Side-chain requirements of a nanobody interface with a DUF2249 domain

The target was a DUF2249 domain-containing protein from Thermaceae, possibly a single domain of it. The site comprised a helix and its neighbouring loops and strands. All structures were predicted, and every statement about binding was derived from those models rather than from experiment.

Target sequence: MTIEENPEPPLPMMRVLEALASLKPGEKLLVHHVRRPVHLLARLEEEGHAYALKDLGPGRVKLLIRKGG

Starting nanobody, numbered sequentially along the chain: QVQLVETGGGSVQAGDSLTLSCAASERLSSFIILGWYRQVPGKEREPVAALLVRSGVTNYADSVEGRFTISRDNAKNTMYLRMSSLKPEDTAVYYCAAFRNLYNGGKPDYWGQGTQVTVSS

The predicted pose of the binder on its target:
């Protein structure tokens, strides 16, 4: 299942991690950020999730996460 | 004990460039995130730049975006902060830092001693 959580500017890291906890493996979460979320990406790697990051322009970054597991 | 040692600080004029170096006592691949912070007297340390070791993804504080670049040389166990178009507002003590643990309240596990950068107008 693909979930788009907050089409407005950035979702706090804790809210992203909580949303991922409610997903089944293979489900996707779409997140919009103001800048590249290095600390969140580090957590995703440590917890075994896949992600793709795309710069959309000044102050706009799109992050697609696939729940691991 | 992990040691981080900054070099390259000094006094420069507005518009100049300066590169800071940070030598680590371990291979950089043993860390998760590399970072640079700075501190003005009377204020808390603020993040300047960060680099995710595995992917190389970087980010920067808004005030330095487009002027500063974090990089690394894995063979030399050294990270860098290239600073260009320096402004008097960039005057601060600069610290390199490294994360090995992501659950320490978002704070680095290791810090360098700091190096002074002074930018005159």
């Amino acid at each position: 299942m693909t979930i788009e959580e907050n089409p407005e500017p950035p979702l706090p890291m804790m809210r992203v991690l909580e949303a991922l906890a409610s997903l089944k493996p293979g489900e996707k979460l779409l997140v919009h950020h103001v800048r590249r979320p290095v600390h969140l990406l580090a957590r995703l790697e440590e917890e075994g999730h896949a992600y793709a990051l795309k710069d959309l322009g000044p102050g706009r970054v799109k992050l697609l996460i696939r729940k691991g597991g | 004990q992990v040691q981080l040692v900054e070099t390259g600080g000094g006094s420069v004029q507005a518009g100049d460039s300066l590169t800071l170096s940070c030598a680590a006592s371990e291979r950089l691949s043993s860390f998760i995130i590399l970072g640079w912070y700075r501190q003005v007297p009377g204020k808390e340390r603020e993040p300047v730049a960060a680099l995710l070791v595995r992917s190389g993804v970087t980010n920067y504080a808004d005030s330095v975006e487009g002027r500063f670049t974090i990089s690394r040389d894995n063979a030399k166990n050294t990270m860098y902060l290239r600073m260009s178009s320096l402004k008097p507002e960039d005057t601060a003590v600069y610290y390199c830092a490294a994360f090995r643990n992501l659950y320490n309240g978002g704070k680095p596990d290791y810090w360098g001693q700091g190096t002074q950068v002074t930018v005159s107008s």

In the starting design, the first lead, binder Ile33 (CDR1) lay against target Val38, His39 and Ala42. CDR2 covered the target from Arg36 to Glu45, while CDR3 met His39, Ala42, Arg43 and Glu46. All swaps below were made in the binder.

1. Leu52→Tyr, Thr58→Ile and Tyr103→Val together greatly decreased predicted affinity. No reliable complex was modelled. Leu52 of CDR2 had rested on target Leu41, Ala42 and Glu45, where a ring may have been too bulky. Thr58 had only grazed the target, whereas Tyr103 of CDR3 had covered its Arg43 and Glu46.

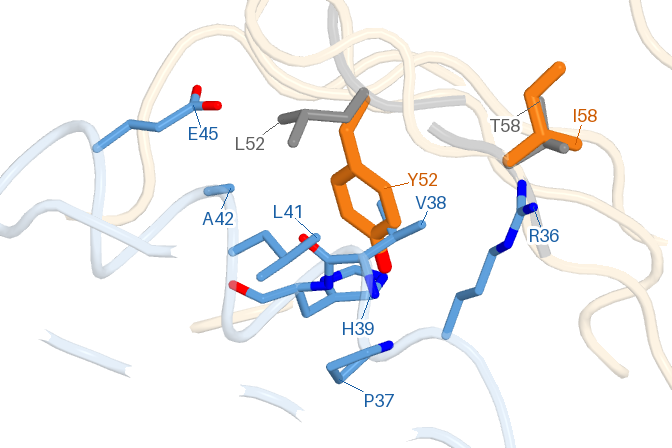
Leu52→Tyr and Thr58→Ile overlaid on the earlier pose near target Val38, Leu41 and Ala42, with old side chains gray, new ones orange and target residues blue. Dashes in these pictures mark polar contacts in a single prediction; the text goes by what most predictions agree on, which may be fewer bonds.

2. The mutant carrying Val57→Ile and Tyr103→Arg was predicted to bind worse. In CDR2, Ile57 kept valine's contacts with target Arg36 and Leu41 and added Leu53. Arg103, however, found no stable partner despite the nearby glutamates, suggesting that the lost ring was the cost.

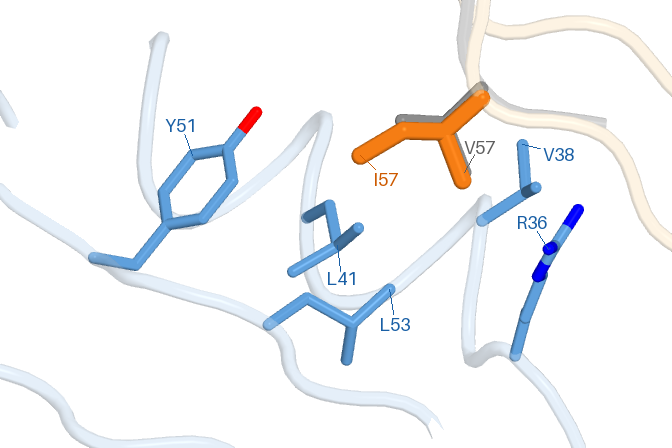
Val57→Ile beside target Arg36, Leu41 and Leu53.

3. Combining Leu52→Arg, Phe99→Gln and Leu102→Tyr was predicted to weaken binding severely. The placement became uncertain. Arginine brought charge to a largely nonpolar contact, while the CDR3 swaps disturbed the side chains facing target His39, Ala42, Arg43 and Glu46; any could have been responsible.

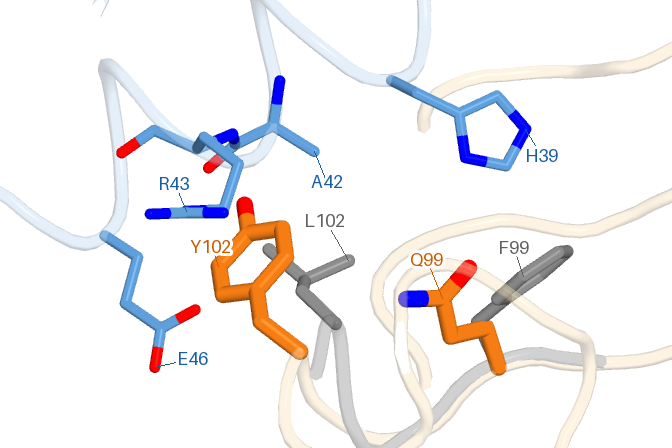
Leu102→Tyr and Phe99→Gln overlaid on the earlier pose near target His39, Arg43 and Glu46.

4. With Leu34→Ile, Phe99→Glu and Tyr103→Asn, the mutant came out behind in the prediction. Glu99 gained a hydrogen bond to target His39, and binder Ser55 another to target Tyr51. These apparently did not offset Asn103 disengaging and Leu102 leaving target Glu46. Position 34, in CDR1, had no lasting contact either way.

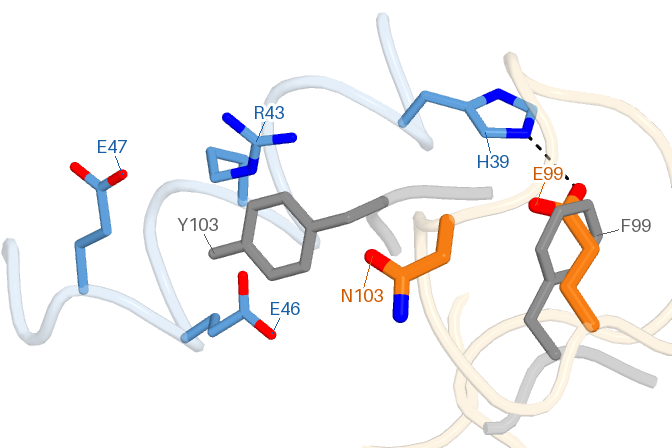
Tyr103→Asn and Phe99→Glu near target His39, Arg43 and Glu46.

5. Predicted affinity fell sharply with Val57→Phe and Tyr103→Phe. Phe57 reached target Leu53 but left Arg36, and binder Asn59 lost its hydrogen bond to the Arg36 backbone. Phe103 only brushed target Glu46, hinting that tyrosine's hydroxyl helped seat the ring.

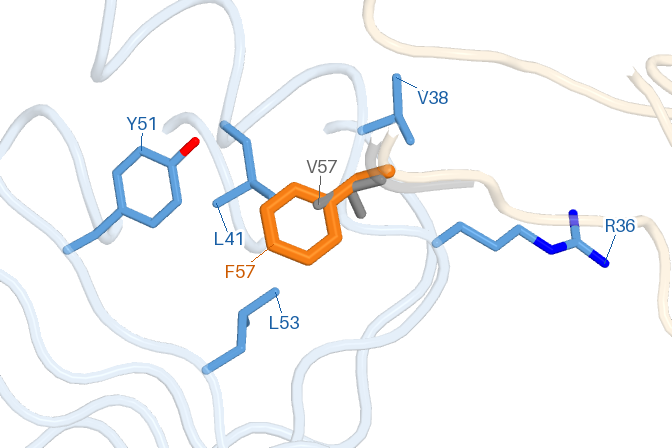
Val57→Phe among target Arg36, Leu41 and Leu53.

6. Leu52→Arg, Leu102→Tyr and Tyr103→Ser yielded a mutant predicted to bind much worse. It had no dependable pose. The first two swaps were shared with mutant 3, casting suspicion on them, although the small serine also removed the ring from target Arg43 and Glu46.

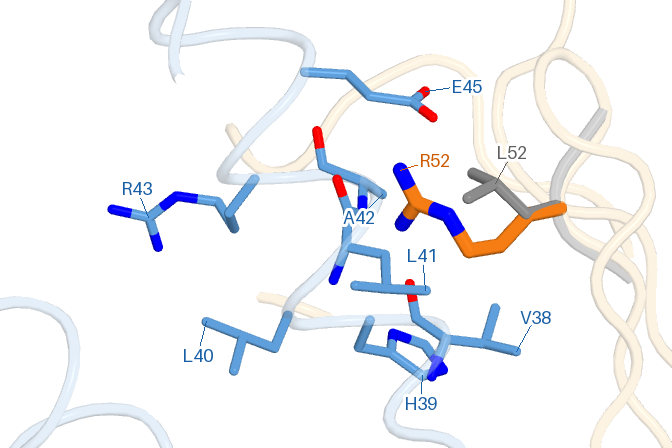
Leu52→Arg overlaid on the earlier pose near target Leu41, Ala42 and Glu45.

7. The swaps Leu51→Ile, Leu52→Ile and Tyr103→Phe came out far behind in the prediction. Despite their conservative chemistry, the complex could not be modelled with confidence. Leu51 had scarcely reached target Val38. Branching close to the backbone might have spoiled the fit at 52, but Phe103 had already accompanied a large loss.

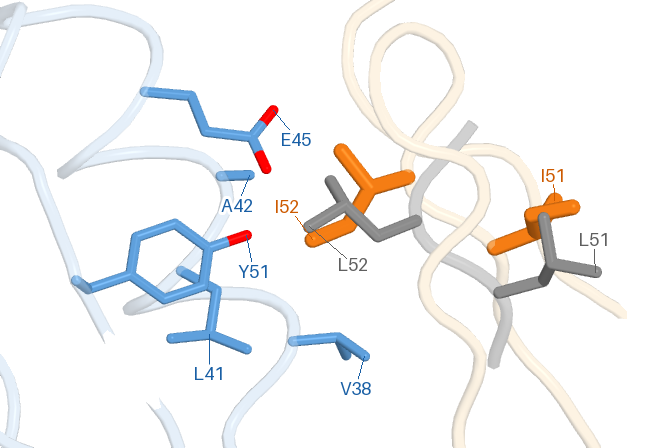
Leu52→Ile and Leu51→Ile near target Val38, Leu41 and Ala42.

8. Phe99→Glu with Tyr103→Asn was predicted to weaken binding greatly. As in mutant 4, Glu99 hydrogen-bonded to target His39 while both Asn103 and Leu102 lost contact with Glu46. That mutant differed only by Leu34→Ile, which therefore seemed to soften the loss, though it made no steady target contact.

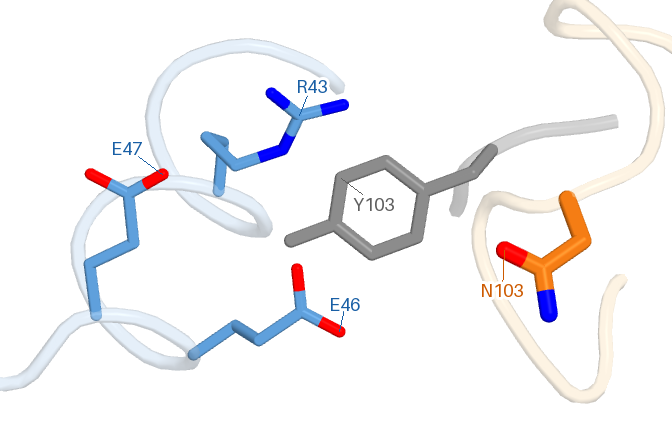
Tyr103→Asn beside target Arg43, Glu46 and Glu47.

9. Predicted affinity decreased with Leu34→Ile, Val57→Ile and Tyr103→Asn. Ile57 extended to target Tyr51 and Leu53, and binder Ile32 settled against target Ala42. Ile34 stayed off the interface, and Asn103 again fell away, so the extra packing probably could not replace the tyrosine.

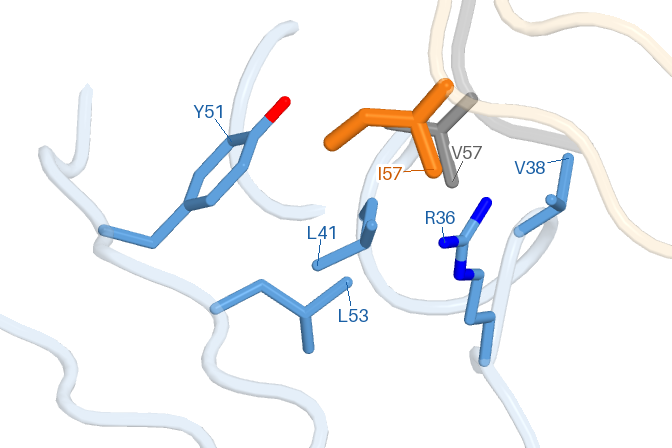
Val57→Ile among target Leu41, Tyr51 and Leu53.

10. Ala50→Ile with Leu52→Tyr was predicted to bind far worse. No convincing pose emerged. Ala50 of CDR2 had lightly touched target Val38, and both swaps added bulk against the helix. Tyr52, shared with mutant 1, was the likelier cause.

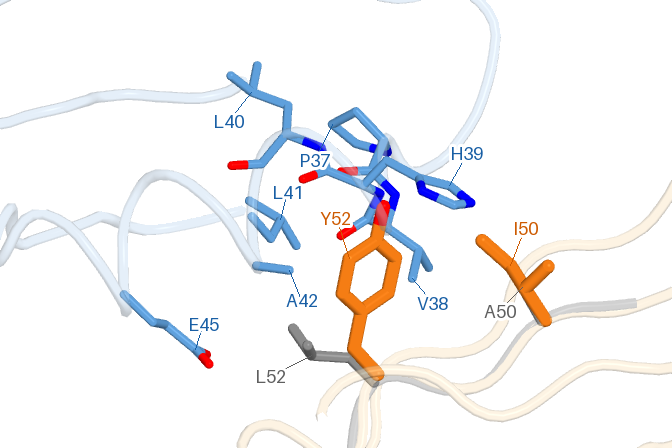
Leu52→Tyr and Ala50→Ile overlaid on the earlier pose near target Val38, Leu41 and Ala42.

11. Phe99→Tyr and Leu102→Thr increased predicted affinity. Tyr99 preserved the ring's contact with target His39 and added a hydrogen bond. Thr102 still lay against Ala42 and Glu46, but now hydrogen-bonded to Arg43 and Glu46 through both side chain and backbone. Binder Ile32 also met Ala42 and Glu46, and Tyr103 bonded to target Glu47. Hydroxyl groups plausibly suited this polar surface, although neither swap was tested alone. Both were carried forward as the current lead.

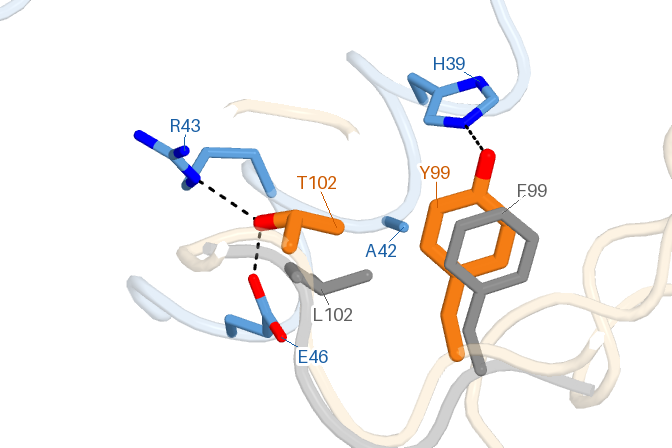
Leu102→Thr and Phe99→Tyr against target His39, Arg43 and Glu46.

12. Against the current lead, Ala50→Asn and Tyr103→Lys came out behind in the prediction. Asn50 still touched target Val38, but binder Asn59 no longer did. Lys103 merely grazed Glu46, giving up the packing on Arg43 and the bond to Glu47; a complementary charge again seemed a poor substitute for tyrosine.

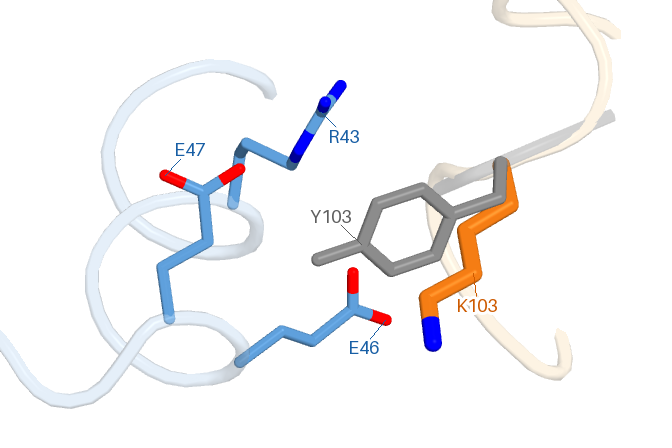
Tyr103→Lys near target Arg43, Glu46 and Glu47.

13. A steep drop in predicted affinity followed Asn59→Lys and Tyr103→Asp. The binding mode was left unresolved. Asn59 of CDR2 had hydrogen-bonded to the backbone of target Arg36. Each swap placed like charges together, lysine by Arg36 and aspartate by Glu46 and Glu47, so repulsion may have contributed.

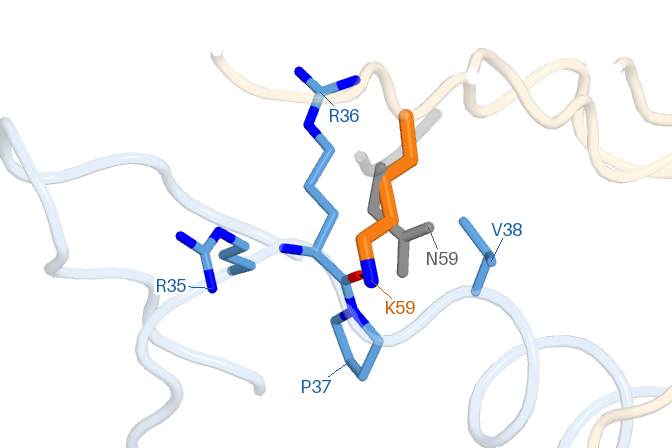
Asn59→Lys near target Arg35, Arg36 and Val38.

14. Ile33→Glu with Arg54→Glu was predicted to bind much more weakly. The nanobody found no trustworthy placement. Glu33 would have buried a charge against target Val38 and Ala42, while Glu54 in CDR2 would have faced target Glu45, on which arginine had rested.

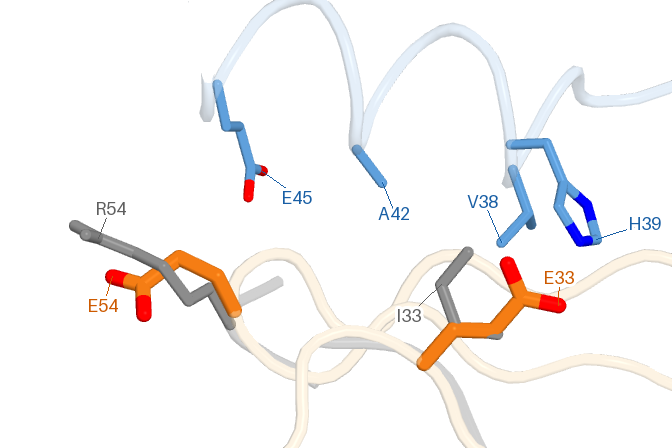
Ile33→Glu and Arg54→Glu overlaid on the earlier pose near target Val38, Ala42 and Glu45.

15. Ala50→Leu, Val57→Tyr and Asn101→Ser were together predicted to strengthen binding. Tyr57 left target Arg36, kept Leu41 and spread across Pro37, Leu53 and Val61. Leu50 lay on Val38, and Asn59 moved its hydrogen bond from the backbone of Arg36 to that of Val38. In the binder framework, Asp62 formed a salt bridge with target Arg36 and Glu65 met Pro58. Ser101 in CDR3 remained peripheral. Broader hydrophobic coverage offered a plausible explanation, though no swap was isolated, and this mutant became the current lead.

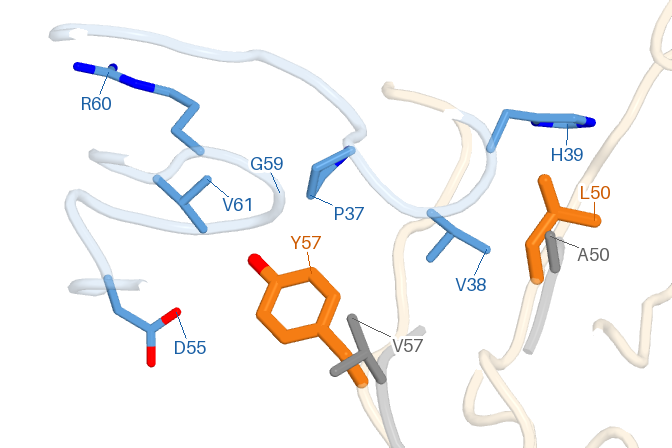
Val57→Tyr and Ala50→Leu near target Pro37, Val38 and Val61.

16. The mutant with Tyr57→Arg and Ser101→Asp fell far behind the current lead in the prediction. Its pose was unreliable. Arginine presumably suited the hydrophobic patch of target Pro37, Leu41, Leu53 and Val61 poorly, and aspartate brought negative charge near Glu46.

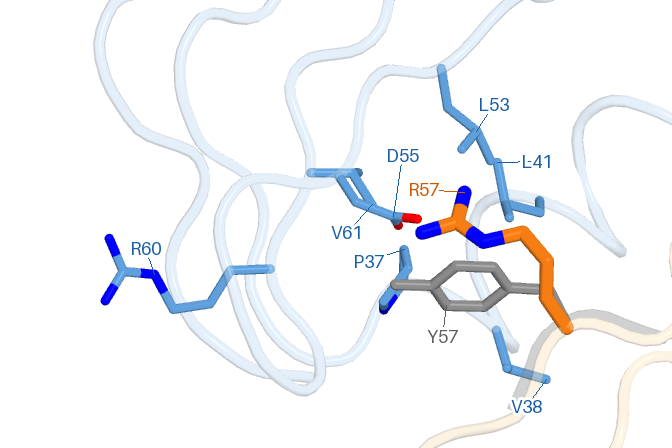
Tyr57→Arg overlaid on the earlier pose near target Pro37, Leu41, Leu53 and Val61.

17. Tyr57→Trp and Asn59→Met greatly reduced predicted affinity. The larger ring exchanged target Leu41 for Val38. Met59 retained packing and reached target Gly59, but could not make asparagine's hydrogen bond, and the salt bridge from binder Asp62 to target Arg36 disappeared. Added bulk apparently did not repay these polar losses.

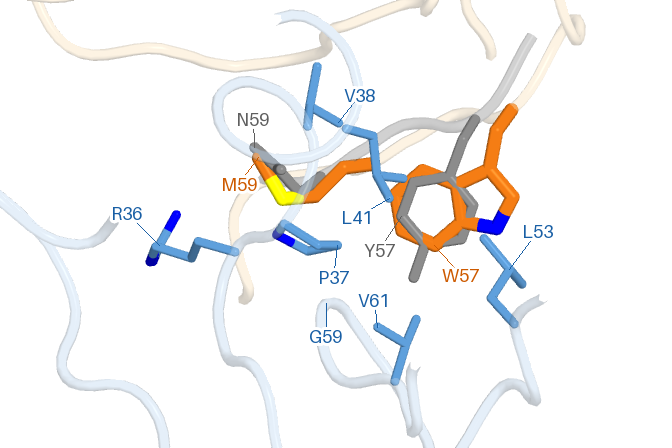
Tyr57→Trp and Asn59→Met among target Arg36, Val38, Leu41 and Leu53.

Mutant 15 was the best design, with a confidently modelled interface and predicted binding far better than at the start. It carried Ala50→Leu, Val57→Tyr, Phe99→Tyr, Asn101→Ser and Leu102→Thr.

Final sequence: QVQLVETGGGSVQAGDSLTLSCAASERLSSFIILGWYRQVPGKEREPVALLLVRSGYTNYADSVEGRFTISRDNAKNTMYLRMSSLKPEDTAVYYCAAYRSTYNGGKPDYWGQGTQVTVSS

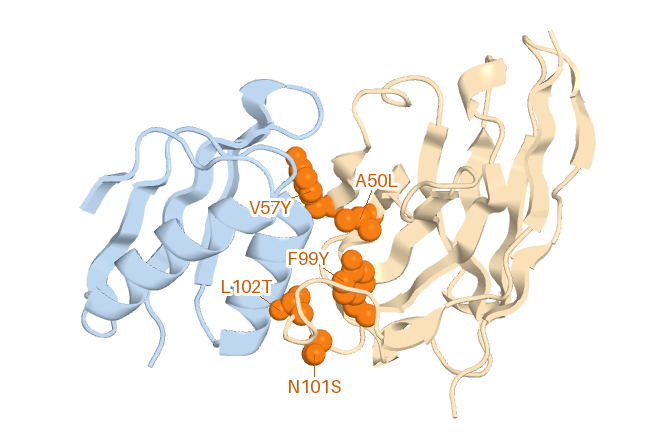
The final complex, with the target pale blue, the binder pale orange and side chains that differ from the start as orange spheres.

Because swaps always came in groups, preferences at single positions remained inferences. The predictions favored a nonpolar centre, with binder Ile33, Leu50 and Leu52 covering target Val38, Leu41 and Ala42, and Tyr57 extending to Leu53 and Val61. Other large rings at 57 appeared only in mutants that lost ground. Around this centre they favored neutral hydrogen-bonding side chains: Asn59 for the target backbone, Tyr99 for His39, Thr102 for Arg43 and Glu46, and Tyr103 for packing on that pair and bonding to Glu47. Binder Asp62 complemented target Arg35 and Arg36, and Arg54 lay against Glu45. The predictions disfavored charge on the hydrophobic patches, like charges face to face, tyrosine at 102, and every tested replacement of Leu52, Asn59 or Tyr103.